# Reading the helical face of adenosylcobinamide kinase, edit by edit

The surface in play is a ridge of two neighbouring target helices, flanked by loops. It mixes small, greasy patches with positively charged side chains, and the binder lies across it as a pair of helices joined by a short loop. The target, adenosylcobinamide kinase, is a bacterial enzyme of vitamin B12 biosynthesis.

Everything here is computed: the structures are models, the binding outcomes are estimates drawn from them, and nothing has been measured in a laboratory.

Target sequence: MKEYESIISLILGGISSGKSEFAEKMLSDMQRQSSAEFYYFTPAGLPEDDEMQAKVTAHRNRRPRWLHTVECGADPGSFLSELKTGDTILFDSVGTLLGRLMMKAEEQESSSAHEAAAQFTSMMKRAAAEGLNIIFVSEEVGMELVALSSSGRTFQKTMGRLNQLIAASADEVYFVTAGIPQKLK

Starting binder sequence: SLLKELLRISDETQAKFEKELARLRALGGPAAAETERTEDKYFEFQVPMLALIGEAKREEQARQAAERGS

Predicted structure:
């Protein structure tokens, strides 16, 4: 029987901050200490451009063999039922999921902020209930220029709110600047 | 357990917010301000609830570790 463990970490950073690299290092360190399974969740879809598809496929093929890639799209929750106590998810990234949900909401003339919050709340509650670990990679966008478009401003506002929501549940929070992580919590 | 009870309360309240937000969105533009206020209340509820769930989760983890040591 796997021991109950539910550690939620939030890794924040700007564009090209090194946040994903830090999260991947944290995941690798955890894997060395565990016999459980490790999953990389990506909400990103396949690009329509063949050249970009080849780049995504090449990047995917460089990942360690112990790391299972889950292309979860806009519905990461549907993949959680197959995970077992002690398993770990690296979720990269909160902003990518929000972007997908905003595109979906625009097509359906609905709001994306509540839907995004519900998805992350569900993931964190499932992790607490079943003993899963999650490392969330997310974008810090509050120090960026105010977006010119309405959708850009909605993205910035919603990201700030989602980061607060995740941080409330998180056991550890890091801010990565210029490749250097600082532990905030 | 406290963790299970908090998860249940969170699920029930979340369902209420989802139902209300769906109703407001069906009304469209005239309900836009009320929709925004309702989304604000959802976040105001969920942030402290998730903090409580996080604390209860850590207590459950510590309780199970202590049982293995006894």
């Amino acid at each position: 029987m796997k021991e109950y463990e539910s550690i939620i970490s939030l890794i924040l950073g700007g564009i090209s901050s090194g946040k994903s690299e830090f999260a991947e290092k944290m995941l690798s360190d955890m894997q060395r200490q565990s016999s459980a399974e490790f999953y990389y969740f990506t909400p990103a879809g396949l690009p329509e451009d063949d050249e970009m598809q080849a780049k995504v496929t090449a990047h995917r093929n460089r990942r360690p063999r112990w790391l299972h890639t889950v292309e979860c799209g806009a519905d990461p929750g549907s993949f959680l039922s197959e995970l077992k106590t002690g398993d770990t998810i690296l979720f990269d990234s909160v902003g990518t999921l929000l972007g997908r949900l905003m595109m979906k909401a625009e097509e359906q003339e609905s709001s994306s902020a509540h839907e995004a919050a519900a998805q992350f709340t569900s993931m964190m509650k499932r992790a607490a209930a079943e003993g899963l670990n999650i490392i969330f990679v997310s974008e810090e966008v509050g120090m960026e220029l105010v977006a010119l478009s309405s959708s850009g401003r909605t993205f910035q506002k919603t990201m700030g709110r989602l980061n607060q929501l995740i941080a409330a549940s998180a056991d550890e929070v890091y801010f990565v600047t210029a490749g250097i992580p600082q532990k905030l919590k | 357990s406290l963790l299970k009870e908090l998860l249940r309360i969170s699920d029930e309240t979340q369902a209420k917010f989802e139902k209300e937000l769906a109703r407001l969105r069906a009304l469209g533009g005239p309900a836009a301000a009320e929709t925004e206020r309702t989304e604000d209340k959802y976040f105001e509820f969920q942030v402290p609830m998730l903090a409580l769930i996080g604390e209860a989760k850590r207590e459950e983890q510590a309780r199970q570790a202590a049982e293995r040591g006894s």

In the starting model, binder helix 1 runs past target Ala128, Lys125 and His114. Helix 2 carries most of the contacts. Its Tyr42, Phe43, Val47 and Leu50 cover the greasy middle, Glu36 and Asp40 pair with target Lys157 and Arg161, and its far end reaches target Tyr4, Ser6 and Asp171. Each round edits the best design so far.

## Round 1: tyrosine 42 to glutamine, valine 47 to lysine, lysine 57 to arginine

**Problem.** All three sit on binder helix 2. Tyr42 packs against target His114 and Ala117, and Val47 against Leu165. Lys57 touches Tyr4, Ser6 and Ala128, and forms a salt bridge with Asp171. Is predicted binding lower or higher after these edits?

**Solution.** Lower, by a large margin in the prediction, so the starting design remains the best. The model no longer settles on a clear placement, leaving no new contacts to read. One plausible reason is that lysine 47 puts a charge where valine met greasy Leu165.

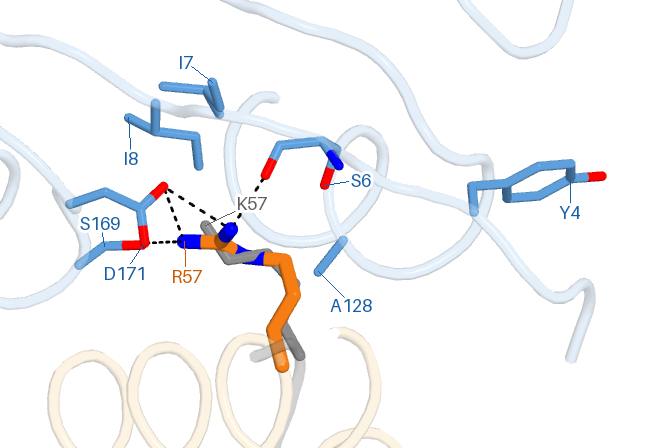
Lysine 57 to arginine, old side chain gray, new one orange, with target Tyr4, Ser6, Ile7, Ile8, Ala128, Ser169 and Asp171 in blue. Throughout, dashed lines are the polar contacts of just the one model drawn; a bond that most other predictions lack is treated as absent in the text.

## Round 2: aspartate 40 to serine, lysine 57 to arginine, glutamate 60 to aspartate

**Problem.** Asp40 forms a salt bridge with target Arg161. Lys57 makes the contacts described above, and Glu60 packs on Tyr4. Claim: this variant is predicted to bind better than the best design so far. Agree or disagree?

**Solution.** Disagree; it is predicted to bind worse, and the edits are dropped. Arginine 57 keeps its salt bridge with Asp171 and its hydrogen bond to the Ser6 backbone, but loses Tyr4. Aspartate 60 makes no steady contact. Serine 40 still hydrogen-bonds to Arg161, though it is neutral, and the lost charge pairing may be part of the cost.

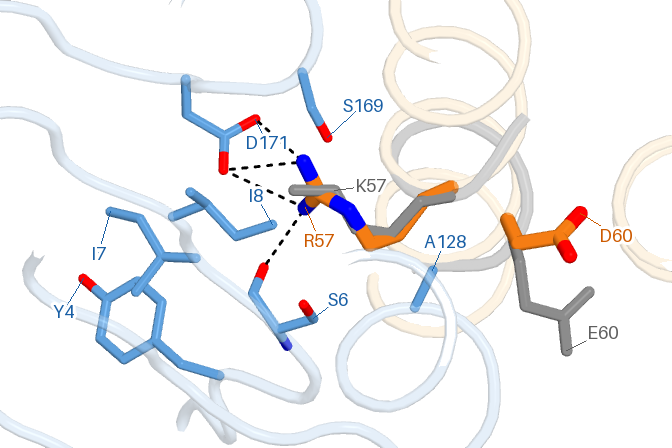
Lysine 57 to arginine and glutamate 60 to aspartate, near target Tyr4, Ser6, Ile7, Ile8, Ala128, Ser169 and Asp171.

## Round 3: glutamine 14 to glutamate, glutamine 64 to arginine

**Problem.** Gln14, on helix 1, hydrogen-bonds to target Lys125. Gln64, near the end of helix 2, packs on Tyr4. Should this pair be considered a gain-of-binding variant?

**Solution.** Yes, it is predicted to gain binding, and both edits are carried forward. The contacts don't explain why: glutamate 14 only grazes His114, Ala118 and Thr121, while arginine 64 rests on Tyr4 as glutamine did. A negative charge in the neighbourhood of Lys125 may help, but that is a guess.

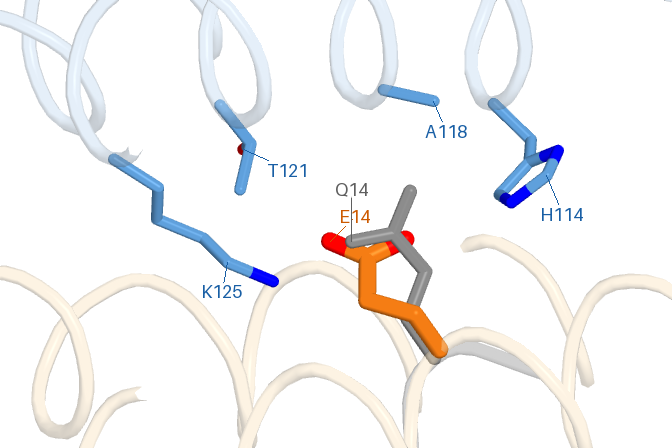
Glutamine 14 to glutamate, with target His114, Ala118, Thr121 and Lys125.

## Round 4: glutamate 14 to aspartate, glutamine 46 to alanine, proline 48 to alanine

**Problem.** Glu14 has only those light contacts. Gln46, on helix 2, packs on target Thr121 and Leu165, and Pro48 touches nothing steadily. Would this variant be predicted to bind the target weaker than the best design so far, or stronger?

**Solution.** Much weaker, most likely, according to the prediction; the best design so far stands. The modelled complex loses its defined arrangement, so the contacts cannot say which edit is responsible.

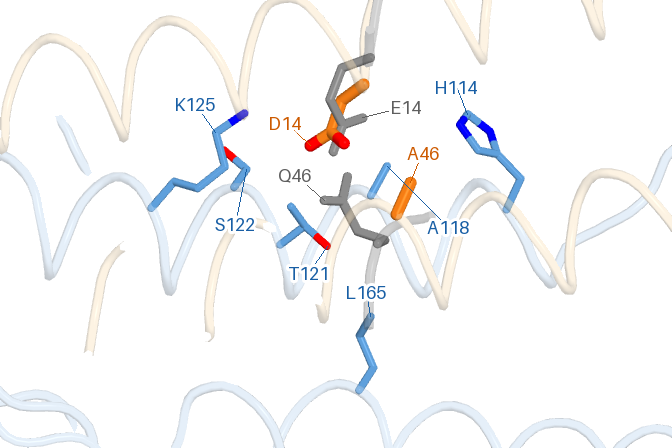
Glutamine 46 to alanine and glutamate 14 to aspartate, laid onto the earlier pose, with target His114, Ala118, Thr121, Ser122, Lys125 and Leu165.

## Round 5: glutamate 5 to arginine, tyrosine 42 to histidine

**Problem.** Glu5, on helix 1, has no steady target contact. Tyr42 packs on target His114 and Ala117. Would you expect these edits to help the binder engage the target?

**Solution.** No, they are predicted to hinder engagement badly, and neither is kept. Again no dependable placement emerges. Histidine is smaller and more polar than tyrosine, which may suit this packed spot less well, but the arginine came along too.

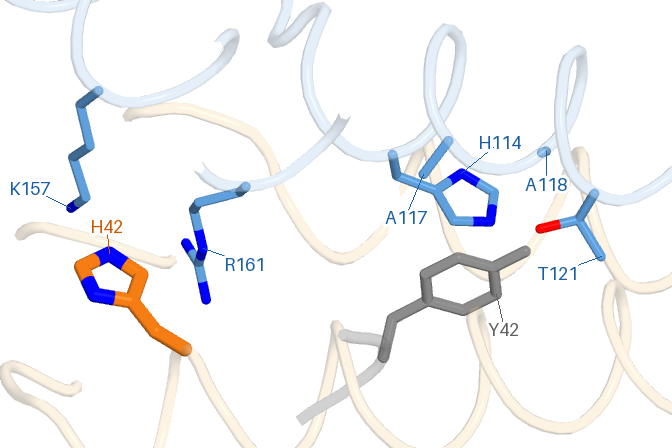
Tyrosine 42 to histidine, laid onto the earlier pose, with target His114, Ala117, Ala118, Thr121, Lys157 and Arg161.

## Round 6: threonine 35 to valine, valine 47 to tyrosine

**Problem.** Thr35, at the start of helix 2, just grazes target Ser111. Val47 packs on Leu165. Would this variant be predicted to bind the target better or worse than the best design so far?

**Solution.** Neither; the prediction is about the same, and the best design so far is unchanged. Tyrosine 47 spreads over Gln164, Leu165 and Ala168, as its larger ring allows. Meanwhile the salt bridge between binder Glu36 and target Lys157 disappears, which may offset the added contact.

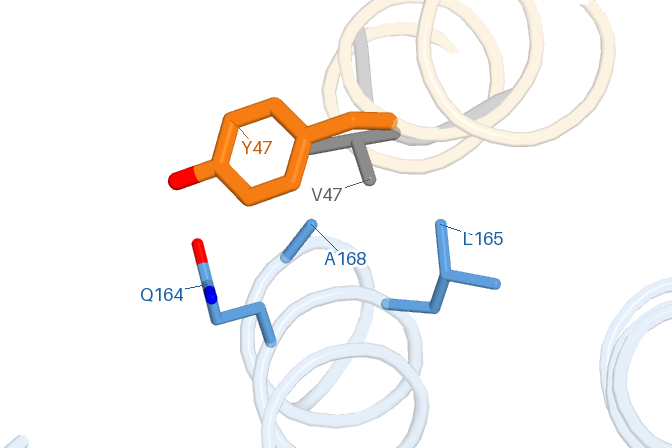
Valine 47 to tyrosine, with target Gln164, Leu165 and Ala168.

## Round 7: leucine 2 to arginine, proline 30 to glutamate, glutamine 46 to alanine

**Problem.** Leu2, near the start of helix 1, and Pro30, in the connecting loop, make no steady target contact. Gln46 packs on target Thr121 and Leu165. Is predicted binding lower or higher after these edits?

**Solution.** Higher, in the prediction, and all three are carried forward. Arginine 2 and glutamate 30 still touch nothing steadily, and alanine 46 only grazes Leu165. Nearby, Tyr42 gains a hydrogen bond to Thr121 and Leu50 reaches Met124. The smaller alanine may leave its neighbours more room, though no variant isolates it.

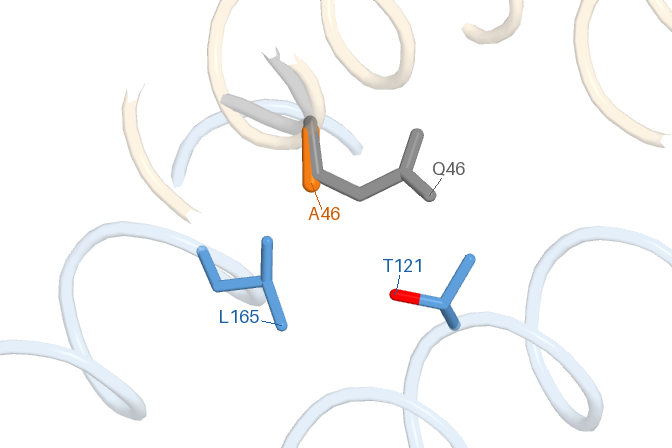
Glutamine 46 to alanine, with target Thr121 and Leu165.

## Round 8: threonine 35 to serine, phenylalanine 43 to isoleucine, arginine 64 to glutamine

**Problem.** Thr35 grazes target Ser111. Phe43, mid-helix 2, packs on Ala113, Ala117, Arg161 and Leu162. Arg64 rests on Tyr4. Claim: this variant is predicted to be the better binder. Agree or disagree?

**Solution.** Disagree; it is predicted to bind worse, and the edits are set aside. Isoleucine 43 keeps Ala117 and Arg161 but loses Ala113 and Leu162, plausibly because it is smaller than phenylalanine. Serine 35 has no steady contact, and glutamine 64 still packs on Tyr4.

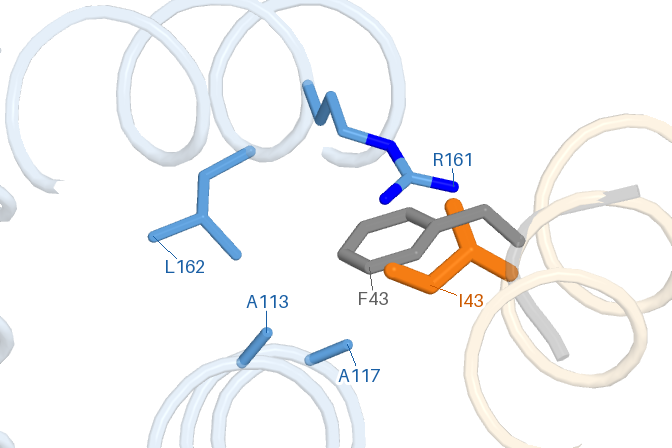
Phenylalanine 43 to isoleucine, with target Ala113, Ala117, Arg161 and Leu162.

## Round 9: lysine 41 to alanine, tyrosine 42 to arginine, glutamate 55 to glutamine

**Problem.** Lys41 and Glu55 have no steady target contact. Tyr42 packs on target His114 and Ala117 and hydrogen-bonds to Thr121. Should this trio be considered a gain-of-binding variant?

**Solution.** No, it is predicted to lose binding, and the best design so far holds. Arginine 42 lies on Ala117 and Ala118 but gives up His114 and Thr121. Swapping an aromatic ring for a charged chain probably suits this greasy spot poorly. The other two positions still touch nothing steadily.

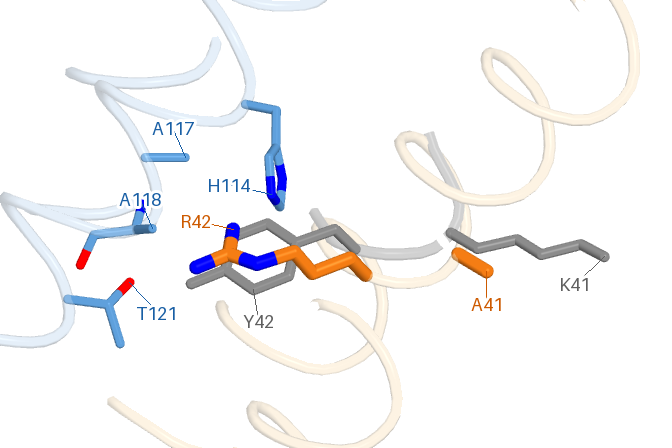
Tyrosine 42 to arginine and lysine 41 to alanine, with target His114, Ala117, Ala118 and Thr121.

## Round 10: leucine 21 to isoleucine, alanine 51 to methionine

**Problem.** Leu21, on helix 1, packs on target His114. Ala51, on helix 2, packs on Ala168. Would this variant be predicted to bind weaker than the best design so far, or stronger?

**Solution.** Probably neither; the prediction is roughly equal, and the edits are not adopted. Both new residues keep the old partners, as might be expected when one greasy side chain replaces another.

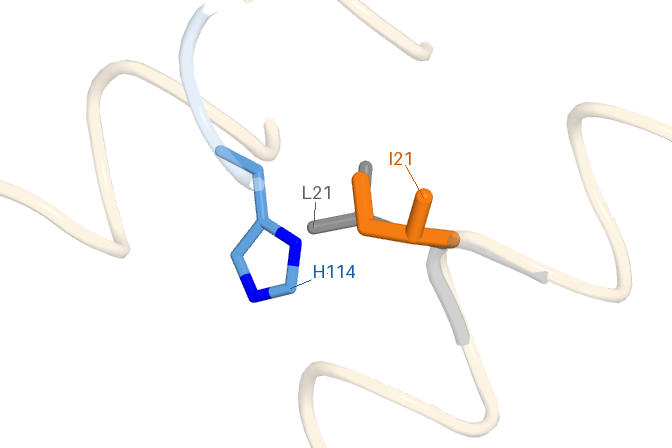
Leucine 21 to isoleucine, with target His114.

## Round 11: glutamate 39 to phenylalanine, tyrosine 42 to methionine, leucine 50 to glycine

**Problem.** Glu39 hydrogen-bonds to target Ser111 and to the backbone of Ala113 and His114. Tyr42 holds His114, Ala117 and Thr121. Leu50 packs on Thr121, Met124, Leu165 and Ser169. Would you expect these edits to help the binder engage the target?

**Solution.** No, they are predicted to hinder engagement, and none is kept. Phenylalanine 39 packs on Ser111 and His114 without the hydrogen bonds, and methionine 42 keeps only His114. Glycine 50 retains just a hydrogen bond from its own backbone to Ser169; with no side chain, it cannot replace leucine's packing, a likely part of the loss.

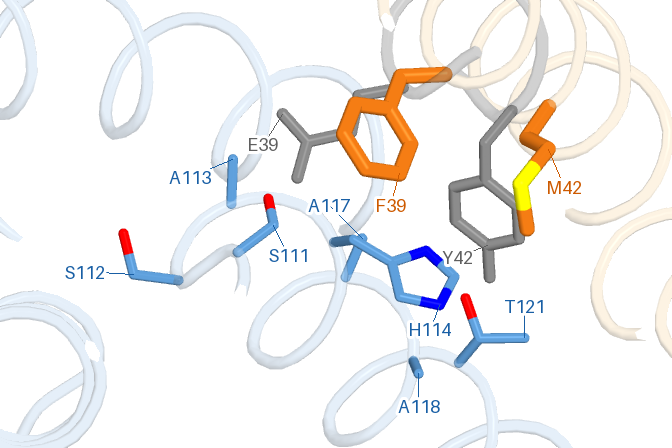
Glutamate 39 to phenylalanine and tyrosine 42 to methionine, with target Ser111, Ser112, Ala113, His114, Ala117, Ala118 and Thr121.

## Round 12: arginine 25 to asparagine, arginine 64 to histidine

**Problem.** Arg25, near the end of helix 1, packs on target Ser110. Arg64 packs on Tyr4. Would this variant be predicted to bind better or worse than the best design so far?

**Solution.** Neither; it is predicted to be about the same, so nothing changes. Asparagine 25 stays on Ser110 and adds hydrogen bonds to Ser111, while histidine 64 stays on Tyr4. Polar asparagine suits the serines, yet the added bonds bring no predicted gain.

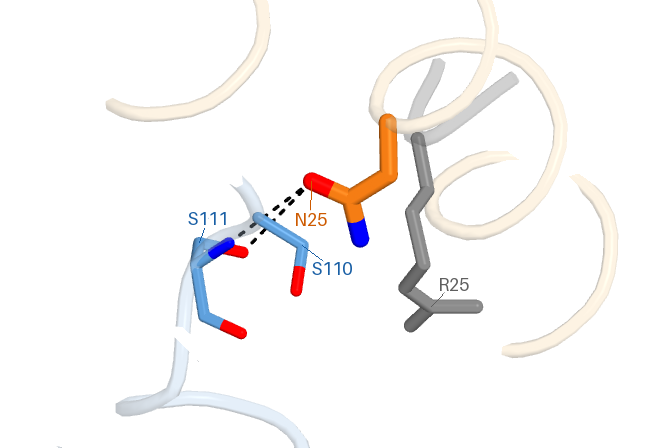
Arginine 25 to asparagine, with target Ser110 and Ser111.

## Round 13: aspartate 11 to glycine, leucine 50 to tyrosine, arginine 64 to leucine

**Problem.** Asp11, on helix 1, forms a salt bridge with target Lys125. Leu50 packs on Thr121, Met124, Leu165 and Ser169, and Arg64 on Tyr4. Is predicted binding lower or higher after these edits?

**Solution.** Neither; it is essentially the same in the prediction, and the best design so far stays put. Glycine 11 barely meets Lys125, but binder Glu14 now forms a salt bridge there, which may compensate. Tyrosine 50 packs on Thr121, Lys125 and Leu165, and leucine 64 keeps Tyr4.

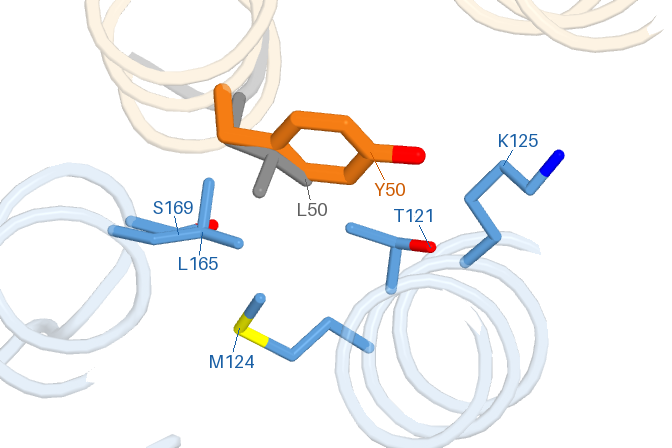
Leucine 50 to tyrosine, with target Thr121, Met124, Lys125, Leu165 and Ser169.

## Round 14: glutamate 39 to histidine, aspartate 40 to alanine

**Problem.** Glu39 hydrogen-bonds to target Ser111 and to the backbone of Ala113 and His114. Its neighbour Asp40 forms a salt bridge with Arg161. Claim: this variant is predicted to outbind the best design so far. Agree or disagree?

**Solution.** Disagree; it is predicted to bind worse, and both edits are dropped. Histidine 39 only packs on His114, and alanine 40 barely reaches Arg161. Two acidic side chains are gone from a stretch facing a positive charge, a likely reason for the loss.

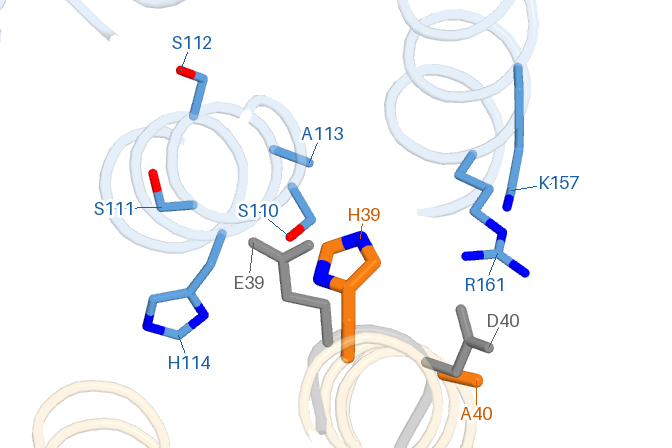
Glutamate 39 to histidine and aspartate 40 to alanine, with target Ser110, Ser111, Ser112, Ala113, His114, Lys157 and Arg161.

## Round 15: glutamate 14 to tyrosine, glutamine 61 to phenylalanine, arginine 64 to lysine

**Problem.** Glu14 now grazes target Thr121 and Lys125. Gln61, late in helix 2, packs on Tyr4 and hydrogen-bonds to the Ser6 backbone. Arg64 packs on Tyr4. Should this trio be considered a gain-of-binding variant?

**Solution.** No, it is predicted to lose binding, and the edits are not carried forward. Tyrosine 14 packs on Thr121 and Lys125, and phenylalanine 61 covers Tyr4, Glu5, Ser6 and Gly131. Lysine 64 keeps Tyr4. Phenylalanine's side chain cannot replace the hydrogen bond to Ser6, which may outweigh its wider packing.

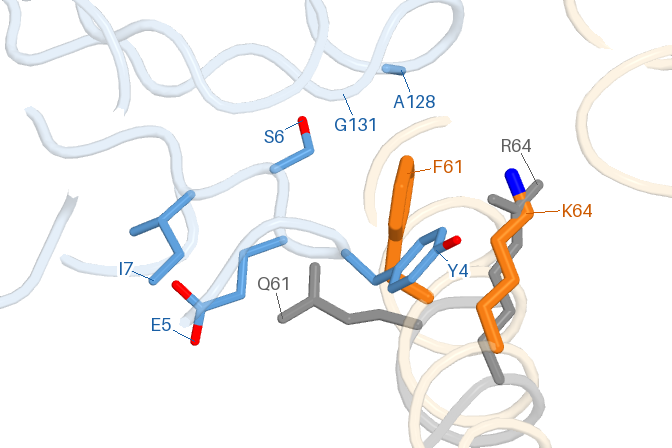
Glutamine 61 to phenylalanine and arginine 64 to lysine, with target Tyr4, Glu5, Ser6, Ile7, Ala128 and Gly131.

## Round 16: glutamate 39 to arginine, arginine 64 to leucine

**Problem.** Glu39 has its hydrogen bonds to target Ser111, Ala113 and His114, and Arg64 its packing on Tyr4. Would this variant be predicted to bind weaker than the best design so far, or stronger?

**Solution.** Far weaker, most likely, in the prediction, and the best design so far survives. The binder shifts on the target, and neither new residue finds a steady contact. Reversing the charge at position 39 is a plausible cause, since leucine 64 was tolerated in round 13, but the two edits were not separated.

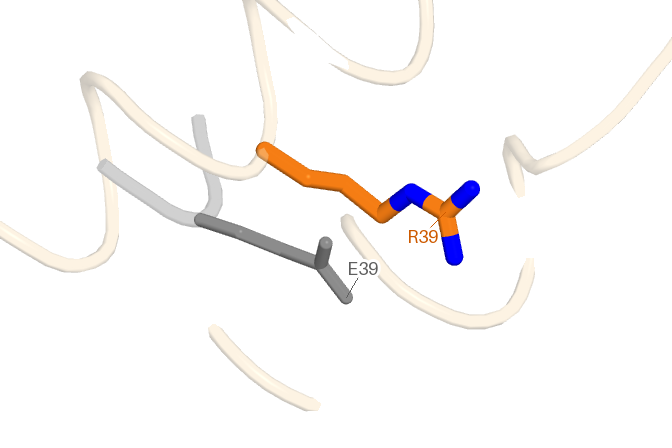
Glutamate 39 to arginine, the old binder laid onto the new pose, with no target residue close enough to be drawn.

## Round 17: leucine 3 to tyrosine, aspartate 40 to glutamine, alanine 46 to lysine

**Problem.** Leu3, early in helix 1, packs on target Ala128. Asp40 forms its salt bridge with Arg161, and Ala46 grazes Leu165. Would you expect these edits to help the binder engage the target?

**Solution.** No, they are predicted to hinder it severely, and all three are rejected. Tyrosine 3 barely meets Ala128, glutamine 40 barely meets Arg161, and lysine 46 only grazes Thr121 and Leu165. Neutral glutamine cannot pair its charge with Arg161, which may account for some of the loss.

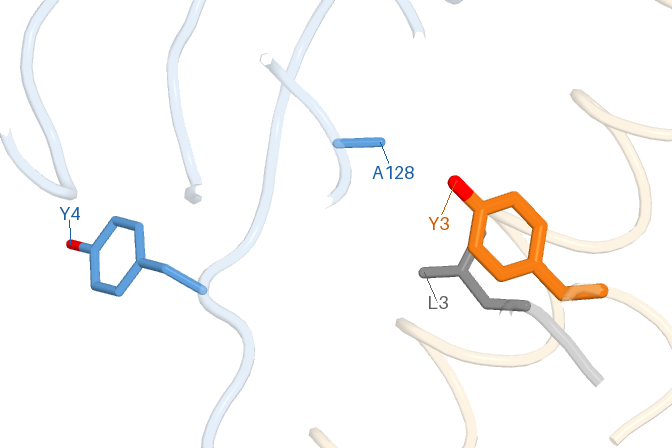
Leucine 3 to tyrosine, with target Tyr4 and Ala128.

## Round 18: leucine 7 to aspartate, valine 47 to proline, arginine 68 to tyrosine

**Problem.** Leu7, on helix 1, packs on target Lys125 and Ala129. Val47 packs on Leu165. Arg68, near the binder's end, packs on Glu3 and forms a salt bridge with it. Would this variant be predicted to bind better or worse than the best design so far?

**Solution.** Worse than the reference, by prediction, so the edits are discarded. Aspartate 7 barely touches Lys125 and loses Ala129, proline 47 keeps Leu165, and tyrosine 68 packs on Met1 and Glu3 without the salt bridge. A small, charged aspartate is probably a poor stand-in for greasy leucine.

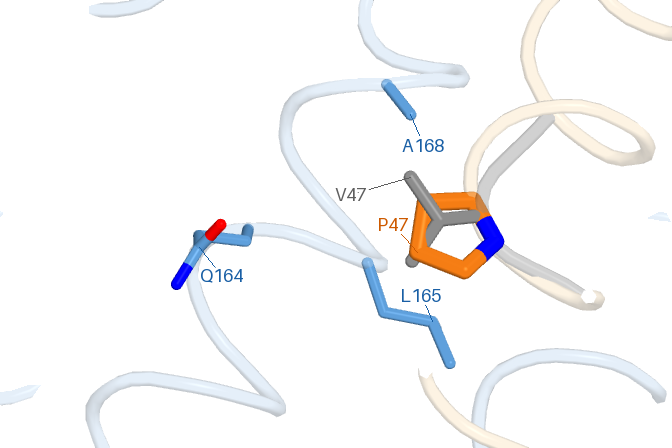
Valine 47 to proline, with target Gln164, Leu165 and Ala168.

## The design that comes out on top

The overall best is the design from round 7. It combines glutamate 14 and arginine 64 with arginine 2, glutamate 30 and alanine 46, and is predicted to bind far better than the starting design.

Final binder sequence: SRLKELLRISDETEAKFEKELARLRALGGEAAAETERTEDKYFEFAVPMLALIGEAKREEQARRAAERGS

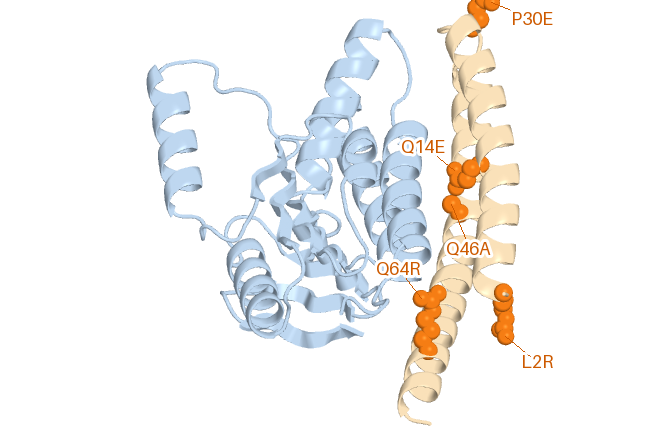
The whole final complex, target pale blue and binder pale orange, with side chains that differ from the start shown as orange spheres.

## What this target wants from a binder

The predictions favor a helix 2 that is greasy in the middle and acidic beside it. Tyrosine at 42 is the most consistent preference: glutamine, histidine, arginine and methionine all appeared in variants predicted to be worse, though always with other edits. Phenylalanine at 43 covers target Ala113, Ala117, Arg161 and Leu162, and the one smaller replacement tried came in a losing set. Position 50 seems to need bulk, since tyrosine was tolerated in its set while glycine fell in a losing one. At 47, valine and tyrosine look acceptable; lysine and proline came in losing sets.

Acidic residues are favored at 39 and 40, facing target Ser111, the backbone of Ala113 and His114, and Arg161. Every replacement tried at either position came in a weaker predicted variant, so neutral or positive side chains there look risky. At 46, small alanine fits the best design, but it also appeared in a failed trio, so its value depends on its company or remains unproven.

On helix 1, greasy residues suit positions 3, 7 and 21, and isoleucine can apparently stand in at 21. Acidic residues near target Lys125 look useful, with Glu14 perhaps able to cover for Asp11. Towards the end of helix 2, the predictions favor keeping Lys57 and Gln61, which both reach the Ser6 backbone. Position 64 seems more forgiving, as arginine, histidine and leucine all keep Tyr4 in variants that hold up.

The broader caution is that more contact did not reliably mean better predicted binding. Because most edits travelled in groups, these preferences are best treated as leads to test one at a time.